User: An arginine stands out on a loop at this binding site, in an FHA domain-containing protein from Chloroflexota.

The target's sequence is: MDAQQQAPIAKLVWLDPFSGKTLEHPIRDGDKLTIGRSASNDIQIAEGHISREHAIIACQDGAFKIDDVGSANGTFINGVQVYGEHGLDIGDEVHLFVSVLKLLSPKGNAATDAARKVSAVAGDRASLRITRGPQQGQIFALLKEEMYIGRSTPSSNWEVALQDPTVSRPHAFLVKEQDQWKLFDLGSINGTAVNNQPVTGGEARKLRDGDRIMFGGTMTVFHTGFPAQLATGQQVQNGQT

The starting minibinder is: MIDFDKVLSVKAFLLGPLTKRKLVMVQYKDSDDREIYRVSKEEAEKVIEEIRKRGLPLEIYPKR

Computed backbone of the complex, before any changes:
């Protein structure tokens, strides 16, 4: 009620690993919030791969940043490991190994802000968004016309590297031909499915916007890309700029 | 280049008729990872012929 109790300018949203419920924590300007497995943290995530004291998220003058404070398994923003302080924007996803926290607008929801982030990450390029599994929330822009999908290991360099032990090395292959993305399973042990229909080895599956693709235990959604007006809520004037 | 003397097994992905390149996935004796070679149809056929000549395990996709 006083002038120091500001309205939130963002929230962090994550999946409780125990209950499966979506949890939220508001962020106000001036906040400095600890994240970790220990109950002493402002944001507790009781997942075994998260350090007891893992990271600190802060907001100052409307700018968000996260600082990895010596975590055992690292902190990743949109799939890129950070060391020390790194800036954040609304729509970003913070990965504490397999746990994902989404930075959202205060009244936003995961679907609305996820669509905005996909457009900001991929632009008019296609993408895979991880919707279930160890890398939930991570977005892979399909920057090459040939993209290998496989389990991440220290020696692998797949274009889509999945941190899921049920994923094969290699698992699947995406190719763009004549403006059409096609998916191939490369003889994976645990299979590939599109909209719950298995993809047999060597046969192409044409992909459409919104297709759900399972690679072993990892579920994804394929997007062809978004017009710029969906990312910001602003309209792009026809014939302008 | 494939070093056939070190090959344990091969999977060849001929893909569909509209796909220009083929994939040859090679398991070598001295590696836990598989190497993937992006090759022409003619190159894939040469690899398949060599693997058959050597009597090494070979899988060709799609099956049938």
């Amino acid at each position: 009620m006083d002038a120091q109790q500001q309205a939130p300018i963002a929230k962090l949203v994550w999946l409780d690993p125990f209950s499966g419920k979506t949890l939220e924590h508001p962020i106000r300007d001036g906040d400095k919030l600890t994240i970790g497995r220990s109950a002493s943290n402002d944001i507790q995530i009781a997942e075994g791969h998260i350090s007891r004291e893992h990271a600190i998220i802060a907001c100052q003058d409307g700018a968000f940043k996260i600082d990895d404070v010596g975590s055992a398994n690292g902190t990743f923003i949109n799939g890129v490991q950070v060391y020390g302080e790194h800036g954040l924007d609304i729509g970003d996803e913070v990965h504490l190994f397999v746990s994902v926290l989404k930075l959202l607008s205060p009244k936003g929801n995961a679907a609305t802000d996820a669509a905005r982030k996909v457009s900001a990450v991929a632009g008019d390029r296609a993408s895979l968004r991880i919707t279930r599994g160890p890398q939930q929330g991570q977005i892979f822009a399909l920057l090459k016309e040939e993209m290998y999908i496989g389990r991440s290991t220290p020696s692998s360099n797949w274009e889509v590297a999945l941190q899921d032990p049920t994923v094969s090395r290699p698992h699947a292959f995406l190719v763009k031909e004549q403006d059409q993305w096609k998916l191939f399973d490369l003889g994976s042990i645990n299979g590939t499915a599109v909209n719950n229909q298995p993809v047999t080895g060597g046969e192409a599956r044409k992909l459409r916007d919104g297709d759900r693709i399972m690679f072993g235990g990892t579920m994804t959604v394929f997007h062809t890309g978004f017009p710029a007006q969906l990312a910001t809520g602003q309209q792009v004037q026809n014939g302008q700029t | 280049m494939i070093d056939f003397d070190k090959v344990l097994s091969v999977k060849a992905f001929l893909l569909g008729p509209l796909t220009k390149r083929k994939l040859v996935m090679v398991q070598y004796k001295d590696s836990d990872d598989r190497e993937i070679y992006r090759v022409s149809k003619e190159e894939a056929e040469k690899v398949i012929e060599e693997i058959r000549k050597r009597g090494l395990p070979l899988e060709i996709y799609p099956k049938r």

How do they meet?

Advisor: That arginine, target R169, pairs with binder D33. Nonpolar binder side chains rest on target Y148, P170, F173, F184 and L186, while binder R21 and R38 pair with target E146. All structures and outcomes here are computed predictions, untested by experiment.

User: Binder L23 lies against target Y148 and F173, and D33 adds a hydrogen bond to target S155. Does L23F+D33A compromise recognition?

Advisor: Yes, predicted recognition is compromised, and the start remains the running best. No reliable pose emerges. Alanine cannot form the salt bridge and phenylalanine may crowd its neighbors, but either could be responsible.

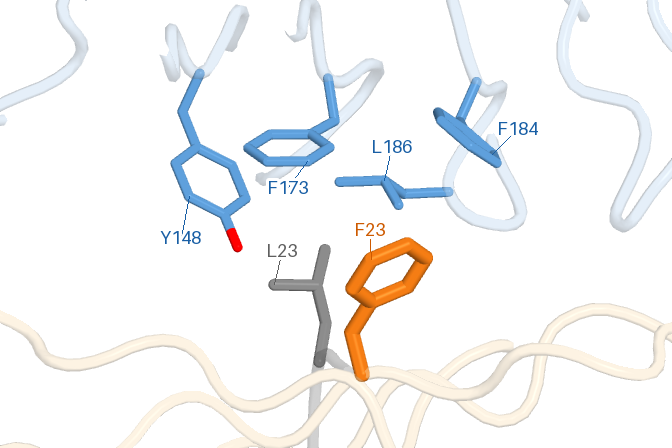
L23F near target Y148, F173, F184 and L186, with the old side chain gray, the new one orange and target residues blue. In every panel, a dashed line is a polar contact in that particular model; the text goes by what most predictions agree on, which may be fewer bonds.

User: Binder loop residue T19 touches target E177, while L56 has no lasting contact. Would you keep the T19R+L56I variant or drop it?

Advisor: Either way; predicted binding hardly shifts, so the running best stands. R19 pairs with target E146 and touches V175, and I56 makes no steady contact. Binder R38 loses its hold on target Y148, perhaps offsetting the gain.

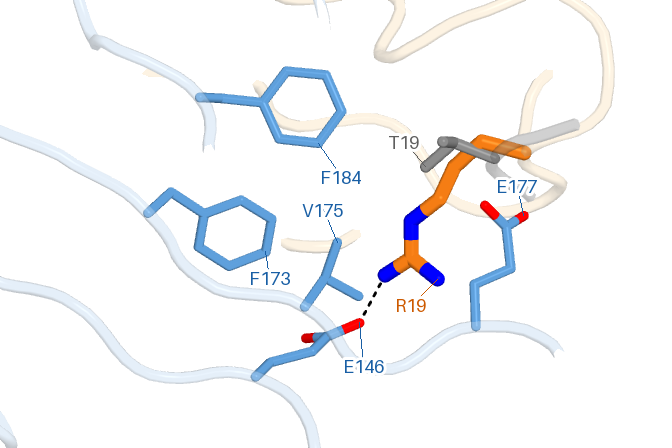
T19R near target E146, F173, V175, E177 and F184.

User: F13, on the binder's first strand, rests on target L186. Is the interaction likely to be reinforced by F13L?

Advisor: No, it is predicted to be undermined, and the variant is dropped. Its placement is uncertain, but a smaller side chain may cover L186 less well in this design.

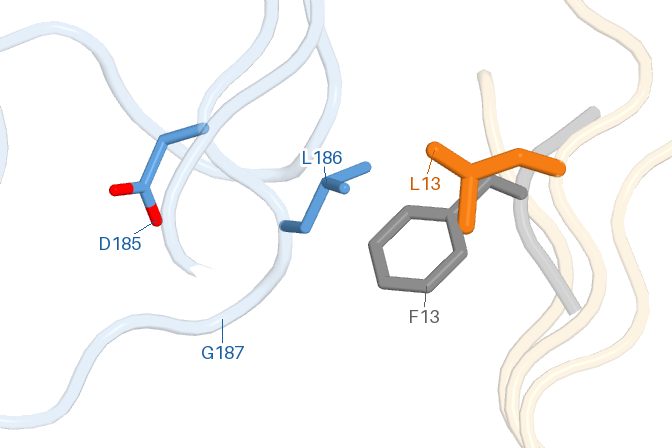
F13L near target D185, L186 and G187.

User: Binder loop residue L18 only grazes target E177 and K182. Is binding lost with L18R?

Advisor: No, predicted binding is preserved, though without a trustworthy pose, and L18 stays. A peripheral position beside both an acid and a base may offer arginine little net benefit.

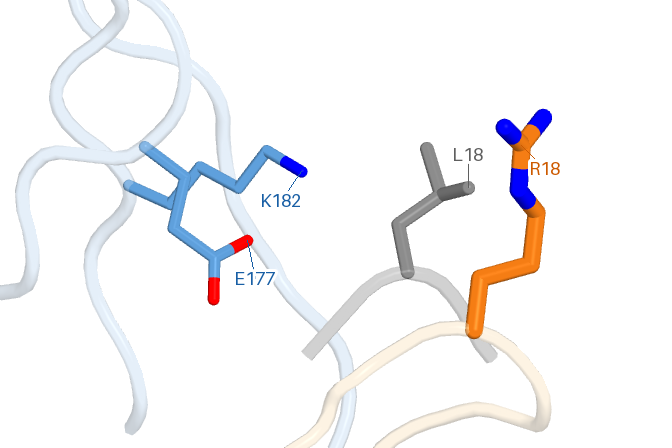
L18R, overlaid on the earlier design's pose, near target E177 and K182.

User: In the same loop, L15 leans on target F184. Does L15F compromise recognition?

Advisor: No, predicted recognition is about the same, and the mutation is not adopted. The pose is too uncertain to say whether the aromatic rings meet.

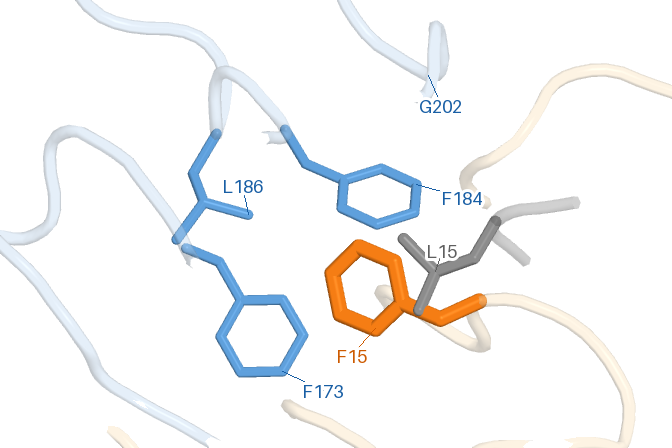
L15F near target F173, F184, L186 and G202.

User: Would you keep or drop L15I, at that same contact with F184?

Advisor: Either way; modelled binding stays level, so leucine remains. I15 reaches target F173 as well as F184, while binder R21 loses its salt bridge to E146. The patch seems tolerant of different nonpolar shapes.

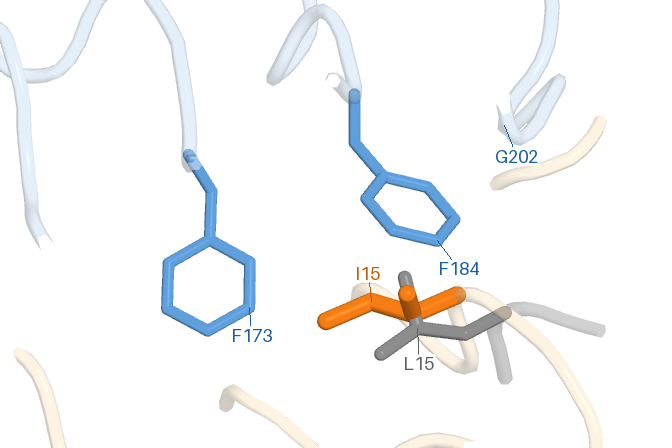
L15I near target F173, F184 and G202.

User: Binder strand residue L14 has no steady contact, and loop residue R34 just brushes target R169. Is the interaction likely to be reinforced by L14F+R34G?

Advisor: Yes, it is predicted to be reinforced, making this the running best. F14 still has no steady contact, but G34 forms a backbone-to-backbone hydrogen bond with R169. Binder K11 now bonds to the backbone of target G187 and R21 pairs with E177, while D33 lets go of S155 and R38 of Y148. Glycine may relieve charge repulsion and let the loop approach, though its effect cannot be separated from F14's.

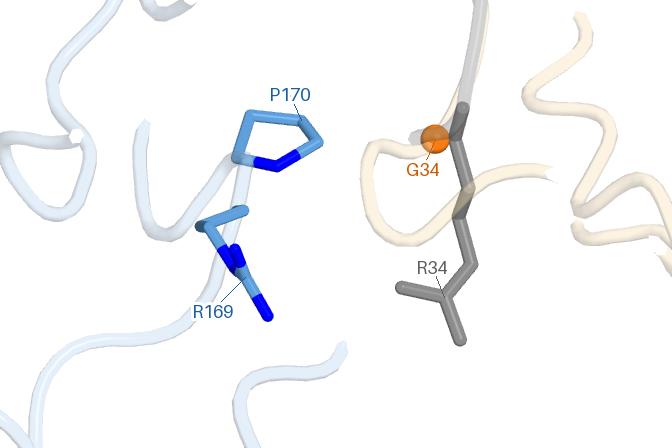
R34G near target R169 and P170.

User: K11, on the binder's first strand, now has that hydrogen bond to G187. Is binding lost with K11Q?

Advisor: Yes, predicted binding declines sharply, so lysine stays. There is no dependable pose. Glutamine can donate hydrogen bonds too, which suggests that lysine's reach or charge matters.

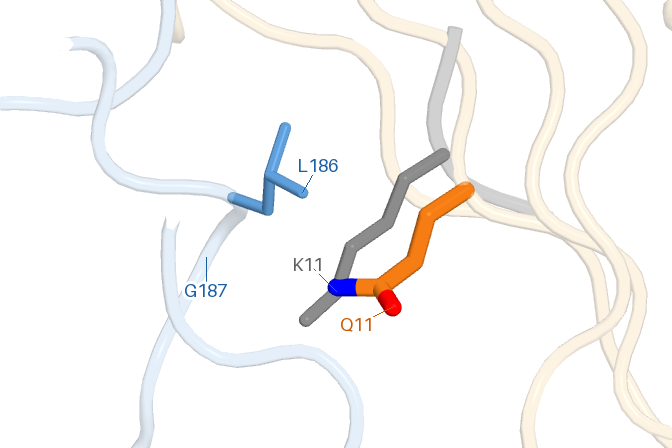
K11Q near target L186 and G187.

User: R38, on the binder's third strand, forms a salt bridge with target E146. Does R38Y compromise recognition?

Advisor: Yes, predicted recognition is compromised, and the variant is set aside. Its pose is unresolved, but neutral tyrosine cannot replace the charge pairing, a plausible cause.

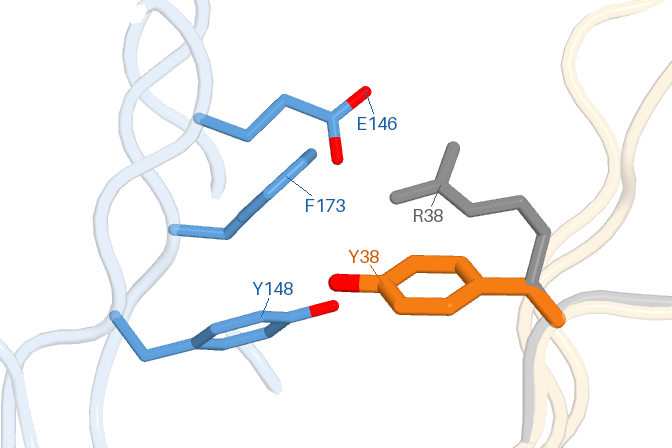
R38Y, overlaid on the earlier design's pose, near target E146, Y148 and F173.

User: M25, on the binder's second strand, touches target P170. Would you keep the M25I variant or drop it?

Advisor: Keep it; predicted binding improves, and it becomes the running best. I25 touches both P170 and L186. Branched isoleucine suits a strand and probably fills the space between them more firmly than flexible methionine.

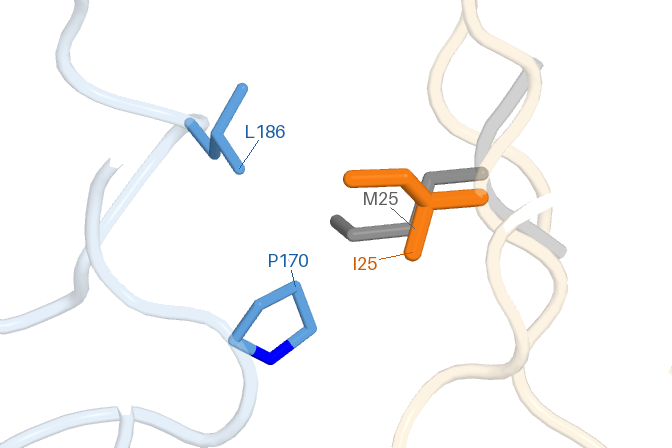
M25I near target P170 and L186.

User: Binder L23 now only skims target Y148, F173 and L186, while D33 lies against W158 and pairs with R169. Is the interaction likely to be reinforced by L23F+D33E?

Advisor: No, it is predicted to be undermined, so neither mutation is kept. F23 rests on F173. E33 still touches W158 and R169 but loses the salt bridge, and binder D32 pairs with R169 instead. Glutamate may be too long, yet both variants altering D33 also carry L23F, so the cause remains open.

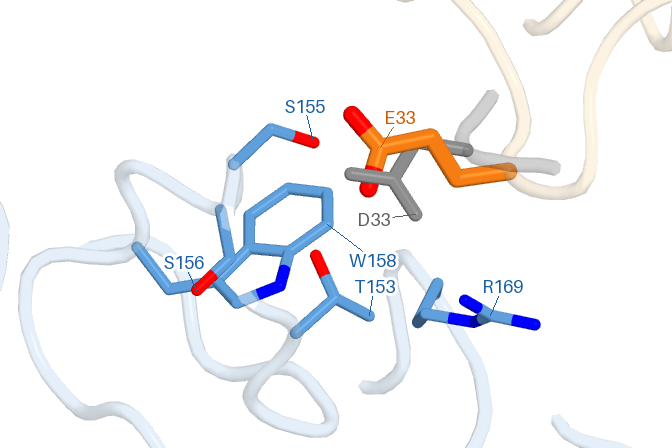
D33E near target T153, S155, S156, W158 and R169.

User: Binder F13 still rests on target L186. Is binding lost with F13V?

Advisor: Yes, predicted binding falls steeply, and the running best is unchanged. No convincing pose appears. As with leucine, the smaller side chain may leave L186 poorly covered in this setting.

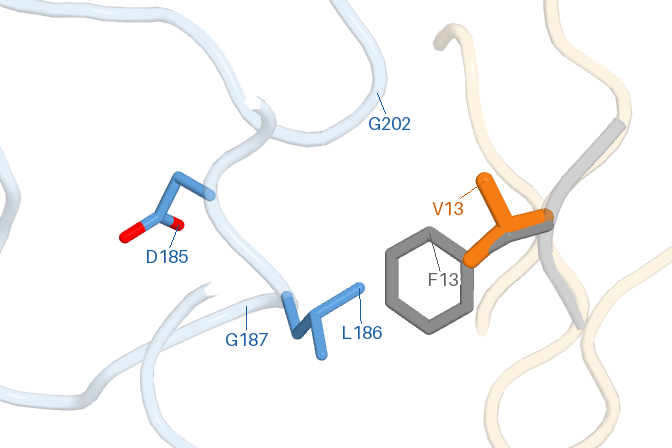
F13V, overlaid on the earlier design's pose, near target D185, L186, G187 and G202.

User: Binder L15 currently contacts target F173 and F184. Does L15V compromise recognition?

Advisor: No, predicted recognition is essentially unaffected, and L15 is retained. V15 touches F184 and G202, binder P17 settles on V175 and F184, and L18 on F173. Binder R21 loses F173 and its salt bridges to E146 and E177. The loop seems to trade contacts evenly.

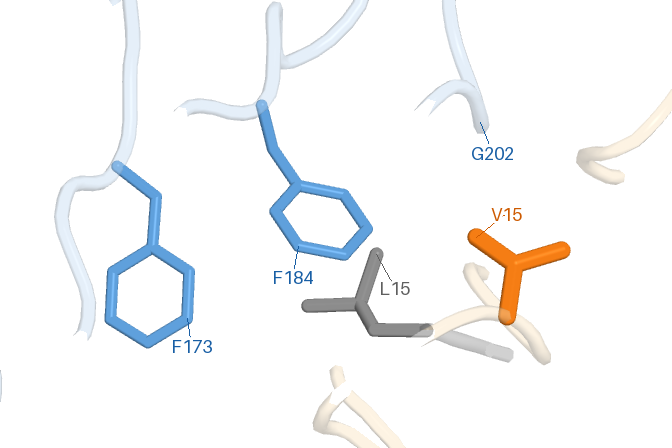
L15V near target F173, F184 and G202.

User: K22, on the binder's second strand, makes no sustained contact. Would you keep the K22D variant or drop it?

Advisor: Keep it; predicted binding improves, giving a new running best. D22 makes no steady contact either. Binder L18 gains target A204, T19 gains V175 and L23 gains L186, while R21 leaves F173 and E177. The charge reversal may act indirectly, but the contacts don't show how.

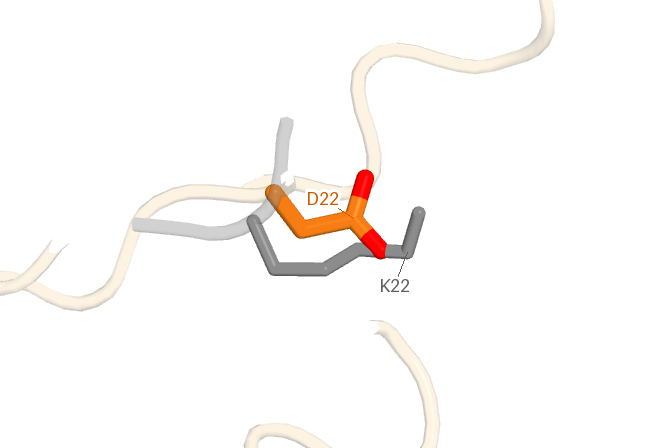
K22D, with no target residue close enough to draw.

User: Binder F13 lies on target L186, and T19 touches V175 and hydrogen-bonds through its backbone to E177. Is the interaction likely to be reinforced by F13V+T19R?

Advisor: Yes, it is predicted to be reinforced, and both mutations are carried forward. V13 keeps the L186 contact, and R19 lies against E177 and forms salt bridges with it and E146. Binder L18 loses A204 and L23 loses Y148. The charge pairing may anchor the binder enough for valine to suffice. Still, F13V alone fared far worse before K22D, and T19R with L56I was neutral, so neither earns sole credit and context appears to matter.

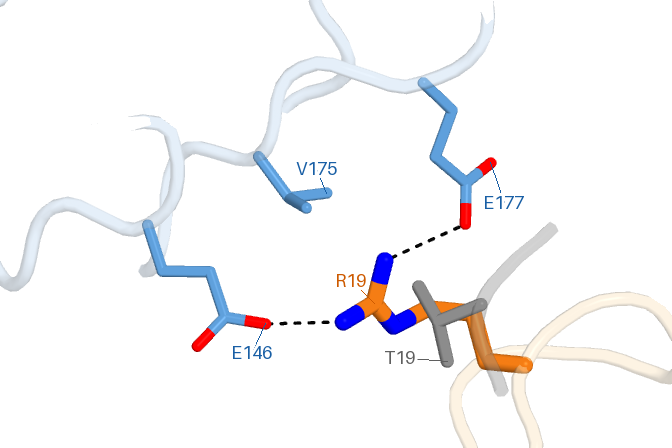
T19R near target E146, V175 and E177.

User: Which design is best overall?

Advisor: This last variant, carrying F13V+L14F+T19R+K22D+M25I+R34G. Its predicted binding is far better than the start's, and its interface is modelled with confidence.

Its sequence is: MIDFDKVLSVKAVFLGPLRKRDLVIVQYKDSDDGEIYRVSKEEAEKVIEEIRKRGLPLEIYPKR

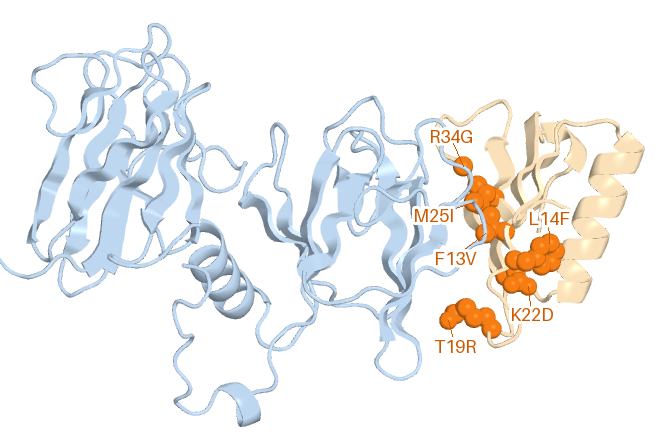
The final complex, with the target pale blue, the binder pale orange and side chains differing from the start as orange spheres.

User: What does this target want from a binder?

Advisor: The predictions favor a nonpolar center across target Y148, P170, F173, F184 and L186, supplied by binder V13, L15, L23, I25 and I36, with Y61 against target G187 and G201. Isoleucine is favored over methionine at 25, and position 15 tolerates several nonpolar shapes.

Around that center, they favor arginines at binder 19 and 38 for the target's acidic E146 and E177, lysine at 11 for the G187 backbone, and aspartate at 33 with glycine at 34 for R169. F14 and D22 belong to improved variants without steadily touching the target.

They disfavor K11Q, R38Y, and L23F combined with replacing D33. Shrinking F13 by itself is also disfavored: valine comes out ahead only in the design that also has R19 and D22.